Researcher: The target is the bacterial bleomycin resistance protein: MNSANLSPAIPQLPSGDIEKTAQFMEQKLGFKVVAKMIEHGFLSVKRGSCEIHFWRTASETDAKNLGSQSSCYIRVENVENLFSEFKDRGVVFRYELTRQLWGMNEMQIDDPYLNAIRFGESFE

The starting minibinder is: QEPSERERLEAQARLLRRELALRAKESEKGRERVARVLAGGPESEEFRELARQIFGPERLERLARRAAR

Here is the predicted structure of the unmutated complex.
Amino acid sequence: MNSANLSPAIPQLPSGDIEKTAQFMEQKLGFKVVAKMIEHGFLSVKRGSCEIHFWRTASETDAKNLGSQSSCYIRVENVENLFSEFKDRGVVFRYELTRQLWGMNEMQIDDPYLNAIRFGESFE
Amino acid sequence: QEPSERERLEAQARLLRRELALRAKESEKGRERVARVLAGGPESEEFRELARQIFGPERLERLARRAAR
């Protein structure tokens, strides 16, 4: 007797330039490109159990307008180690790793299209 | 027409309340601290500082324009 199992959810975020987003995710955030389909405006990247999809918008301006309303939250074990890695990669942060009042030791990076990508670990 | 300073503050407060609600269920103590910041409202410096940290100027401008339409 088998019950259904769900996998982690996959955020789907806007991009104005799939190649630019792929380079950012790979070089700055250490994700691996799983699929890059420029002609179809699709990108899949993965790091550990975290998979993110990006879809191409009609224009760079549309991507920033939509991205400014888009986010994902990634829970991390050993977030201090990840922060050190990101610093070494030259990541520009919206805010660096901070023990936020809501109980998460958390950092935020905005991608090239203002998608808010948050990494956090509970400290409470 | 450009929104007034009061209208901008009210929009910022609505956006911050939504963002903190998304995080409010991470811990009980965190929920209490969030509630205290929200009770201080957009006139408090702690509230404004948190909004600036989370959104940044470009995102805040885009979200404010959307809210004003």
């Amino acid at each position: 007797m088998n019950s259904a199992n769900l996998s982690p959810a996959i955020p789907q975020l806007p991009s104005g330039d799939i190649e630019k987003t792929a380079q950012f995710m790979e070089q700055k955030l250490g994700f691996k490109v799983v699929a890059k389909m420029i002609e179809h405006g699709f990108l899949s990247v993965k790091r550990g159990s975290c998979e993110i999809h990006f879809w191409r918008t009609a224009s760079e301006t549309d991507a920033k307008n939509l991205g400014s309303q888009s986010s994902c939250y990634i829970r991390v074990e050993n977030v201090e180690n990840l922060f050190s890695e990101f610093k070494d990669r030259g990541v520009v942060f919206r805010y660096e790793l901070t023990r936020q009042l809501w109980g998460m030791n958390e950092m935020q990076i905005d991608d090239p299209y203002l998608n808010a990508i948050r990494f956090g670990e509970s400290f409470e | 027409q450009e929104p007034s300073e009061r209208e901008r503050l009210e929009a910022q407060a609505r956006l911050l309340r939504r963002e903190l609600a998304l995080r409010a269920k991470e811990s009980e103590k965190g929920r209490e601290r969030v509630a205290r910041v929200l009770a201080g409202g957009p006139e408090s410096e702690e509230f404004r500082e948190l909004a600036r940290q989370i959104f940044g100027p470009e995102r805040l401008e885009r979200l404010a324009r959307r809210a004003a339409r």

Modeller: All structures and binding changes here are a computational model's predictions, not observations.

Researcher: The first trial changes binder Glu19 to Gln, Gly56 to His and Pro57 to Asp. What happens?

Modeller: Predicted affinity is far lower, so the starting design remains the incumbent. Glu19, in helix 1, forms a salt bridge with target Arg118, which neutral Gln cannot reproduce. Binder Gly56 and Pro57, leading into helix 4, only graze target Arg94. The variant cannot be placed reliably, so blaming the lost charge is an inference.

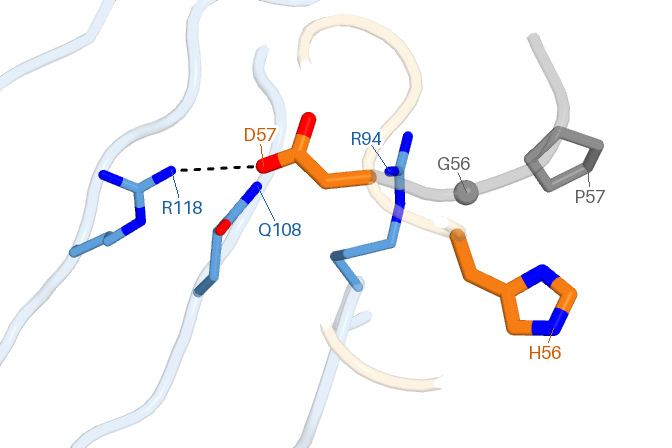
Binder Gly56 to His and Pro57 to Asp, with old side chains gray, new ones orange, and target Arg94, Gln108 and Arg118 blue. Only one of the repeated predictions is pictured each time, with dashes for its possible hydrogen bonds; some don't hold up in repeat predictions, and the text doesn't count them.

Researcher: What about Glu19 to Leu, Arg23 to Tyr and Glu58 to Leu?

Modeller: The calculation strongly disfavors them. The original residues pair with the opposite charges of target Arg118, Glu106 and Lys64, respectively. The new contacts are uncertain, but uncharged replacements cannot make those salt bridges.

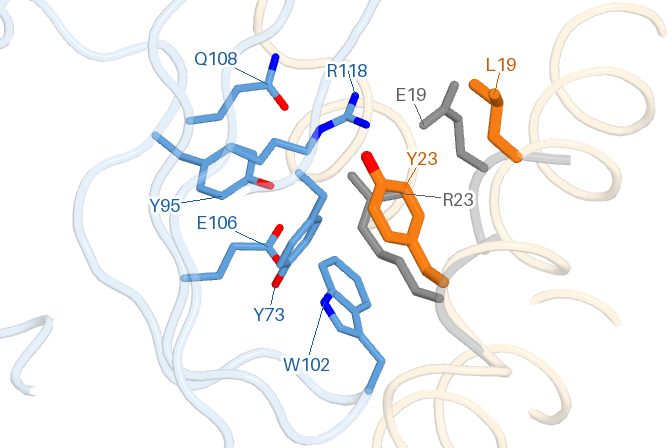
Binder Arg23 to Tyr and Glu19 to Leu, overlaid on the incumbent's pose, with target Trp102, Glu106 and Arg118.

Researcher: And Arg33 to Leu, Arg59 to His and Arg62 to Leu?

Modeller: The modelled interface deteriorates sharply, leaving no dependable arrangement. In the incumbent, Arg33 and Arg59 pair with target Glu124 and Asp110 and hydrogen-bond to the target's backbone, while Arg62 bonds to target Asn65. The replacements probably lack the necessary reach and charge.

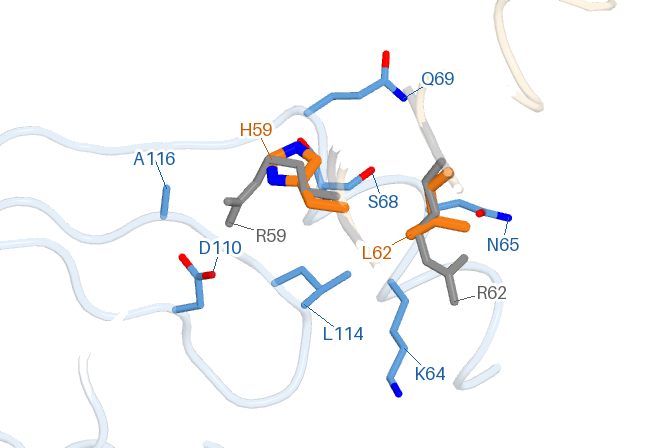
Binder Arg59 to His and Arg62 to Leu, with target Asn65, Asp110 and Leu114.

Researcher: How do Glu19 to Tyr, Gln53 to Leu and Gly56 to Gln fare?

Modeller: They are expected to reduce affinity greatly. Gln53, in helix 3, rests against target Tyr95 and hydrogen-bonds to target Gln100. Leucine's side chain cannot make that bond, and Tyr19 has no negative charge. Either could matter, though the variant's placement is unresolved.

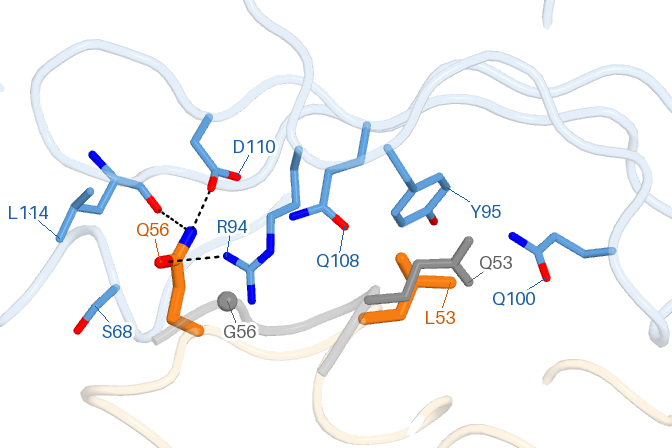
Binder Gln53 to Leu and Gly56 to Gln, with target Arg94, Tyr95 and Gln100.

Researcher: Next come Glu19 to Asp, Glu58 to Arg and Leu63 to Lys.

Modeller: This variant is predicted to bind worse, with uncertain contacts. Asp19 keeps its charge, but Arg58 reverses the charge facing target Lys64, and Lys63 replaces a leucine lying against target Gln69. Repulsion at position 58 is one plausible cause.

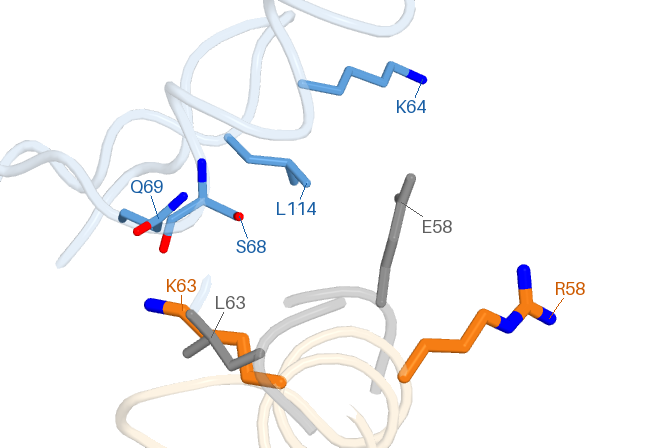
Binder Glu58 to Arg and Leu63 to Lys, overlaid on the incumbent's pose, with target Lys64 and Gln69.

Researcher: What follows from Arg23 to Val, Leu50 to Gly and Arg59 to Tyr?

Modeller: Predicted affinity is much lower. Arg23 and Leu50 both lean on target Trp102, and smaller residues would cover less of its ring. The charge pairing with target Glu106 and Asp110 goes too. No trustworthy structure emerges to test these explanations.

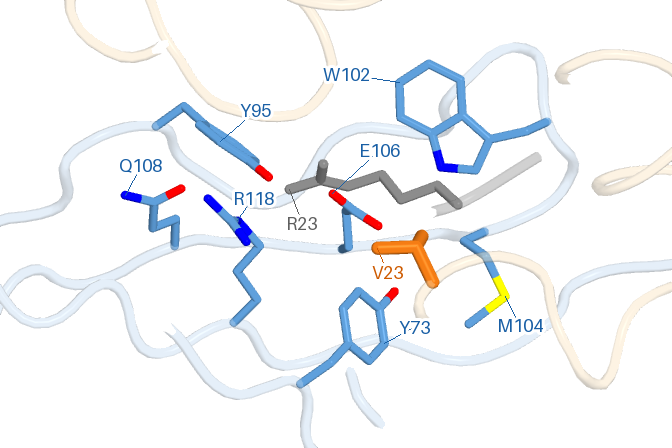
Binder Arg23 to Val, with target Trp102, Glu106 and Arg118.

Researcher: And Glu19 to Arg, Pro57 to Gln and Arg62 to Thr?

Modeller: These are heavily disfavored by the calculation, which settles on no clear complex. Arg19 may repel target Arg118, and threonine may be too short to inherit Arg62's contacts with the target helix carrying Lys64, Asn65 and Ser68.

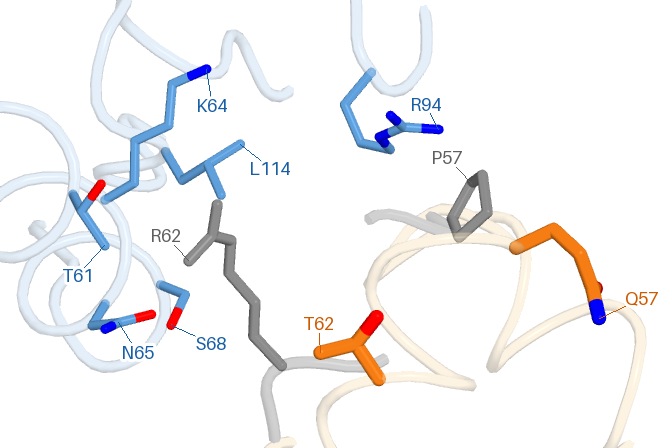
Binder Arg62 to Thr and Pro57 to Gln, overlaid on the incumbent's pose, with target Lys64, Asn65 and Arg94.

Researcher: What about Gly30 to Gln, Val37 to Leu and Arg62 to Leu?

Modeller: The design is predicted to bind far worse. Gly30 and Val37, in helix 2, only brush the target around Leu101. Leu62 cannot keep arginine's hydrogen bond to target Asn65, which may contribute, but the new geometry is unreliable.

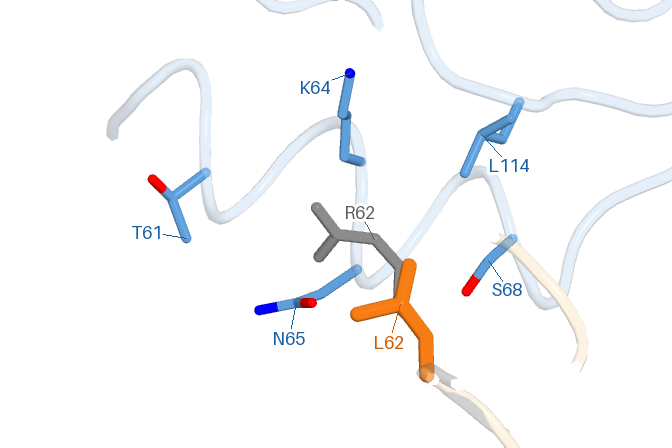
Binder Arg62 to Leu, with target Lys64, Asn65 and Ser68.

Researcher: The next trial combines Gly30 to Asn, Val34 to Thr and Gly56 to Ala.

Modeller: The modelled interface deteriorates greatly. Val34 nestles against target Leu101 and Trp102, a greasy patch that may suit threonine's hydroxyl poorly. Ala56 could also restrict the binder's loop. Without a credible placement, both ideas stay tentative.

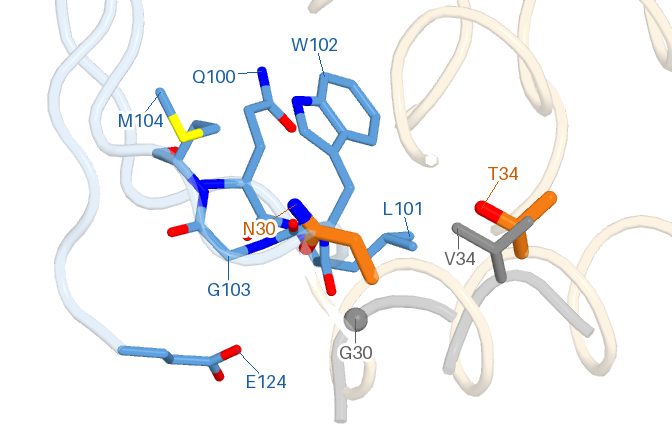
Binder Gly30 to Asn and Val34 to Thr, overlaid on the incumbent's pose, with target Leu101 and Trp102.

Researcher: How about Arg23 to His, Val34 to Trp and Arg62 to Asp?

Modeller: They are expected to reduce affinity severely, and their contacts are undetermined. His23 probably loses the salt bridge to target Glu106, Trp34 may crowd valine's niche, and Asp62 shortens and reverses the charge of a side chain that bonds to target Asn65.

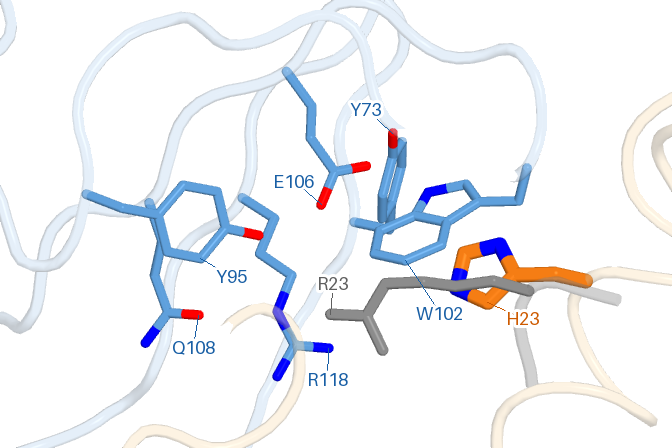
Binder Arg23 to His, with target Trp102, Glu106 and Arg118.

Researcher: And Arg23 to Tyr, Arg33 to Gln and Ile54 to Tyr?

Modeller: Predicted affinity is far lower, with no convincing bound structure. Target Glu106 and Glu124 lose their positive partners. Ile54 touches target Trp102 and makes a backbone hydrogen bond with target Gln108, a fit that bulkier tyrosine might disturb.

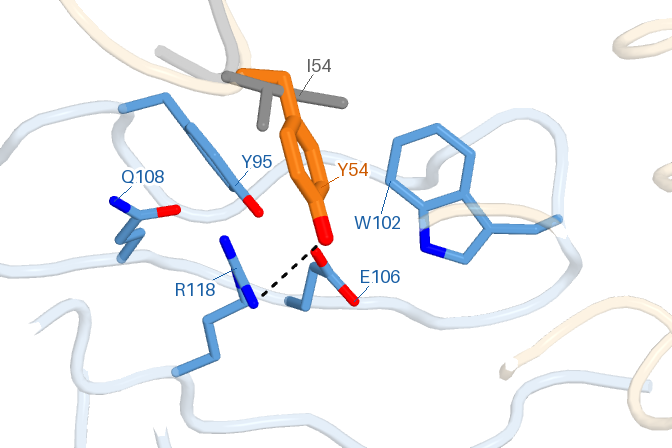
Binder Ile54 to Tyr, with target Tyr95, Trp102 and Gln108.

Researcher: What do Val37 to Leu, Leu50 to Lys and Leu63 to Ser do?

Modeller: The modelled interface improves, and this becomes the incumbent. Lys50, in helix 3, keeps leucine's contact with target Trp102 and adds a hydrogen bond to target Gln100. Its hydrocarbon stem and polar tip plausibly suit that pair, though its effect isn't isolated. Leu37 still only skims target Leu101, and Ser63 lets go of target Gln69. Elsewhere, binder Glu58 loses its salt bridge to target Lys64, and binder Arg62 leaves target Ser68.

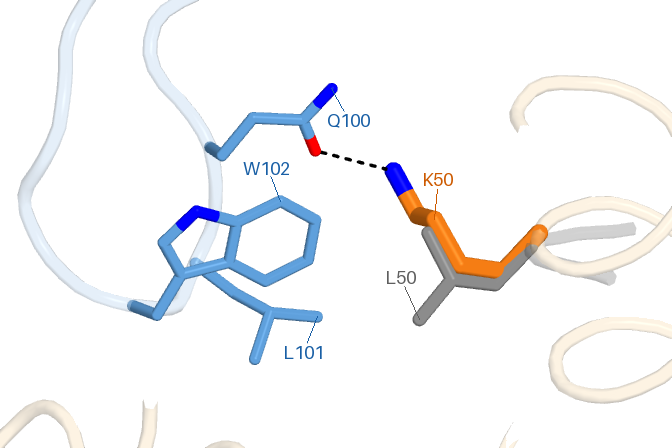
Binder Leu50 to Lys, with target Gln100, Leu101 and Trp102.

Researcher: On that incumbent, what about Glu19 to Asp, Gly30 to Gln and Ala64 to Val?

Modeller: The calculation strongly disfavors the combination. Asp19 shortens the acid facing target Arg118, Gln30 adds bulk near target Trp102, and Val64 replaces an alanine with no stable target contact. The variant's pose is uncertain, and the contacts don't explain so large a drop.

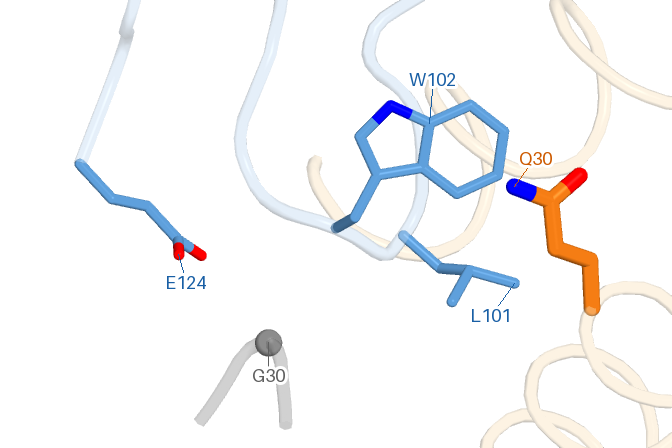
Binder Gly30 to Gln, overlaid on the incumbent's pose, with target Leu101, Trp102 and Glu124.

Researcher: And Arg23 to Val, Val34 to Phe and Arg59 to Lys?

Modeller: This design is predicted to bind worse. Lys59 preserves the salt bridge to target Asp110, and Phe34 still meets target Leu101 and Trp102. Val23 stays against target Tyr73 and Trp102 but cannot pair with target Glu106, and binder Leu20 slips off that tryptophan. Those losses may outweigh the added packing against target Leu114.

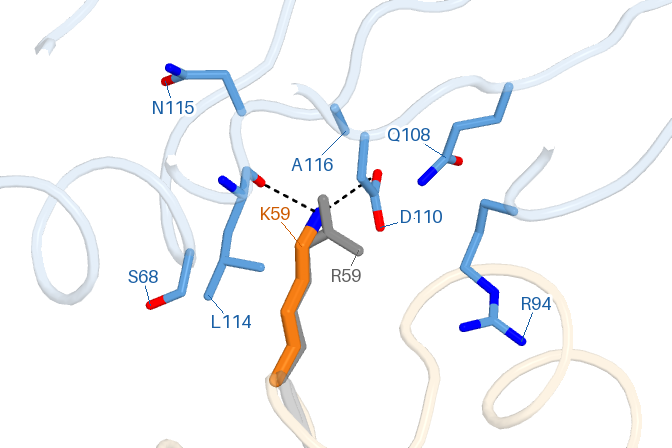
Binder Arg59 to Lys, with target Ser68, Asp110 and Leu114.

Researcher: Next are Arg52 to Glu, Pro57 to Ile and Arg59 to Glu.

Modeller: Predicted affinity is lower. Positions 52 and 57 give up only glancing contact with target Arg94. Glu59 loses arginine's hold on target Ser68, Asp110 and Leu114, perhaps because the aspartate repels it. Hydrogen bonds also rearrange nearby, with binder Gln53 gaining target Thr98 and binder Ile54 losing target Gln108.

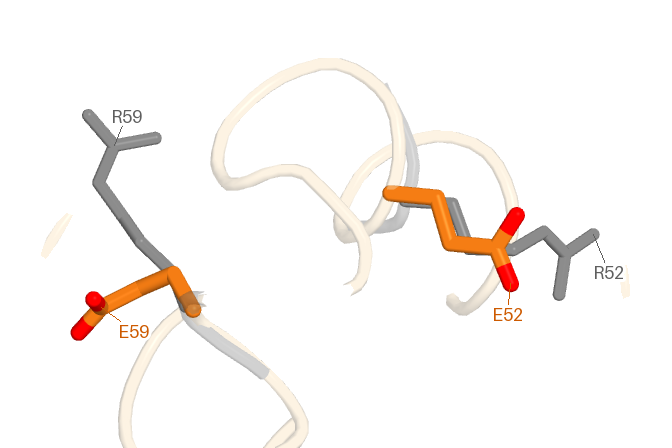
Binder Arg59 to Glu and Arg52 to Glu, with the old binder overlaid on the new pose and no target residue near enough to draw.

Researcher: How do Ala24 to Gly, Gly30 to Gln and Ala68 to Leu fare?

Modeller: They are expected to enhance affinity, and all enter the incumbent. Where glycine hardly reaches, Gln30 lies against target Trp102 and Gly103, and its amide hydrogen-bonds to target Glu124. Gly24 now brushes the tryptophan, while position 68 stays off the interface. Binder Arg59 gains a bond to target Ser68's backbone, although binder Arg23, Glu26 and Ser27 lose interactions with target Arg118, Arg75 and Glu124, respectively. Gln30 also appears in two disfavored trials, so any benefit seems to depend on the accompanying changes.

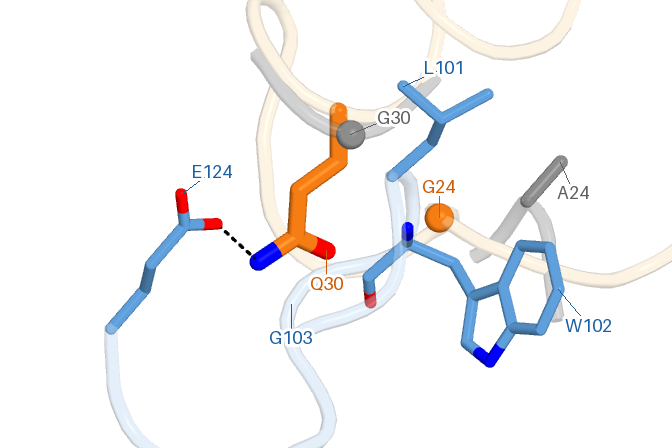
Binder Gly30 to Gln and Ala24 to Gly, with target Trp102, Gly103 and Glu124.

Researcher: What about Glu19 to Gln, Gln53 to Lys and Arg62 to Trp?

Modeller: The modelled interface deteriorates drastically, leaving the new contacts unclear. Gln19 removes the charge facing target Arg118, Lys53 may not reproduce glutamine's fit against target Tyr95 and Gln100, and rigid Trp62 may miss the bond to target Asn65.

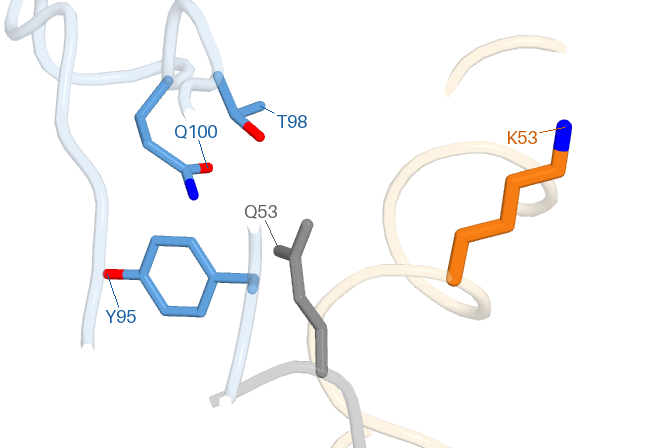
Binder Gln53 to Lys, overlaid on the incumbent's pose, with target Tyr95, Thr98 and Gln100.

Researcher: And Glu19 to Asp, Lys25 to Phe and Ala51 to Val?

Modeller: Predicted affinity is higher, and the changes are kept. Asp19 retains the salt bridge to target Arg118 despite being shorter. In the binder's loop, Phe25 settles against target Trp102, whereas lysine has no lasting contact. Position 51 still has no steady target partner. Binder Arg23 gains a hydrogen bond to target Tyr95 and rejoins target Arg118, and binder Glu26 pairs with target Arg75 again. Aromatic packing is a plausible contributor, but no single change can take the credit.

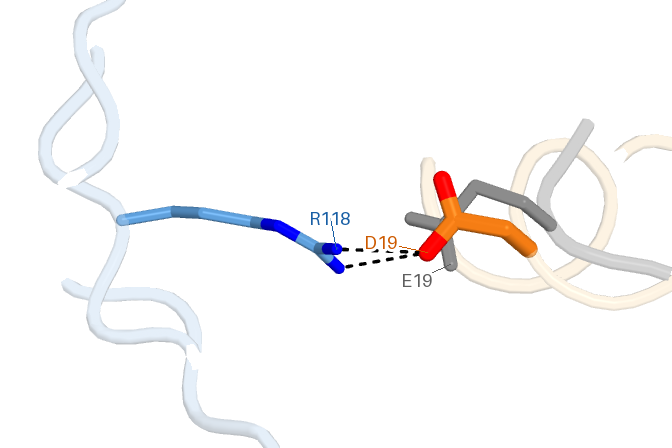
Binder Glu19 to Asp, with target Arg118.

Researcher: Which design is best overall?

Modeller: This incumbent, which is predicted to bind far better than the start. It carries Asp19, Gly24, Phe25, Gln30, Leu37, Lys50, Val51, Ser63 and Leu68.

Its sequence is: QEPSERERLEAQARLLRRDLALRGFESEKQRERVARLLAGGPESEEFREKVRQIFGPERLERSARRALR

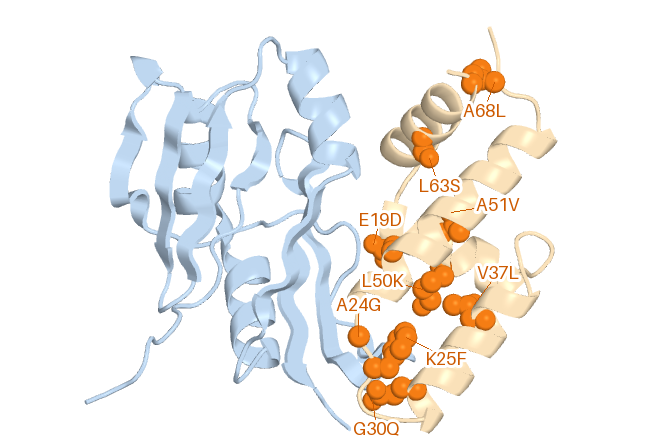
The final complex, with the target pale blue, the binder pale orange and side chains that differ from the start as orange spheres.

Researcher: What does this target want from a binder?

Modeller: The predictions favor covering the target's Leu101 and Trp102 loop with hydrophobic side chains, here binder Leu20, Phe25, Val34 and Leu37. Beside them, they favor residues that both pack and hydrogen-bond, such as binder Gln30, Lys50 and Gln53.

Around that patch, they favor matched charges. Binder acids at 19, 26 and 58 meet target Arg118, Arg75 and Lys64, and binder arginines at 23, 33 and 59 meet target Glu106, Glu124 and Asp110. Binder Arg62 supplies the reach to bond with target Asn65.

Every combination that removes the binder's acid at 19 or replaces its Arg23, Arg33, Val34, Gln53, Gly56, Arg59 or Arg62 is disfavored. Because changes always come in groups, each position's role is inferred, but the predictions favor adding contact around target Trp102 without neutralizing or reversing the surrounding charge pairs.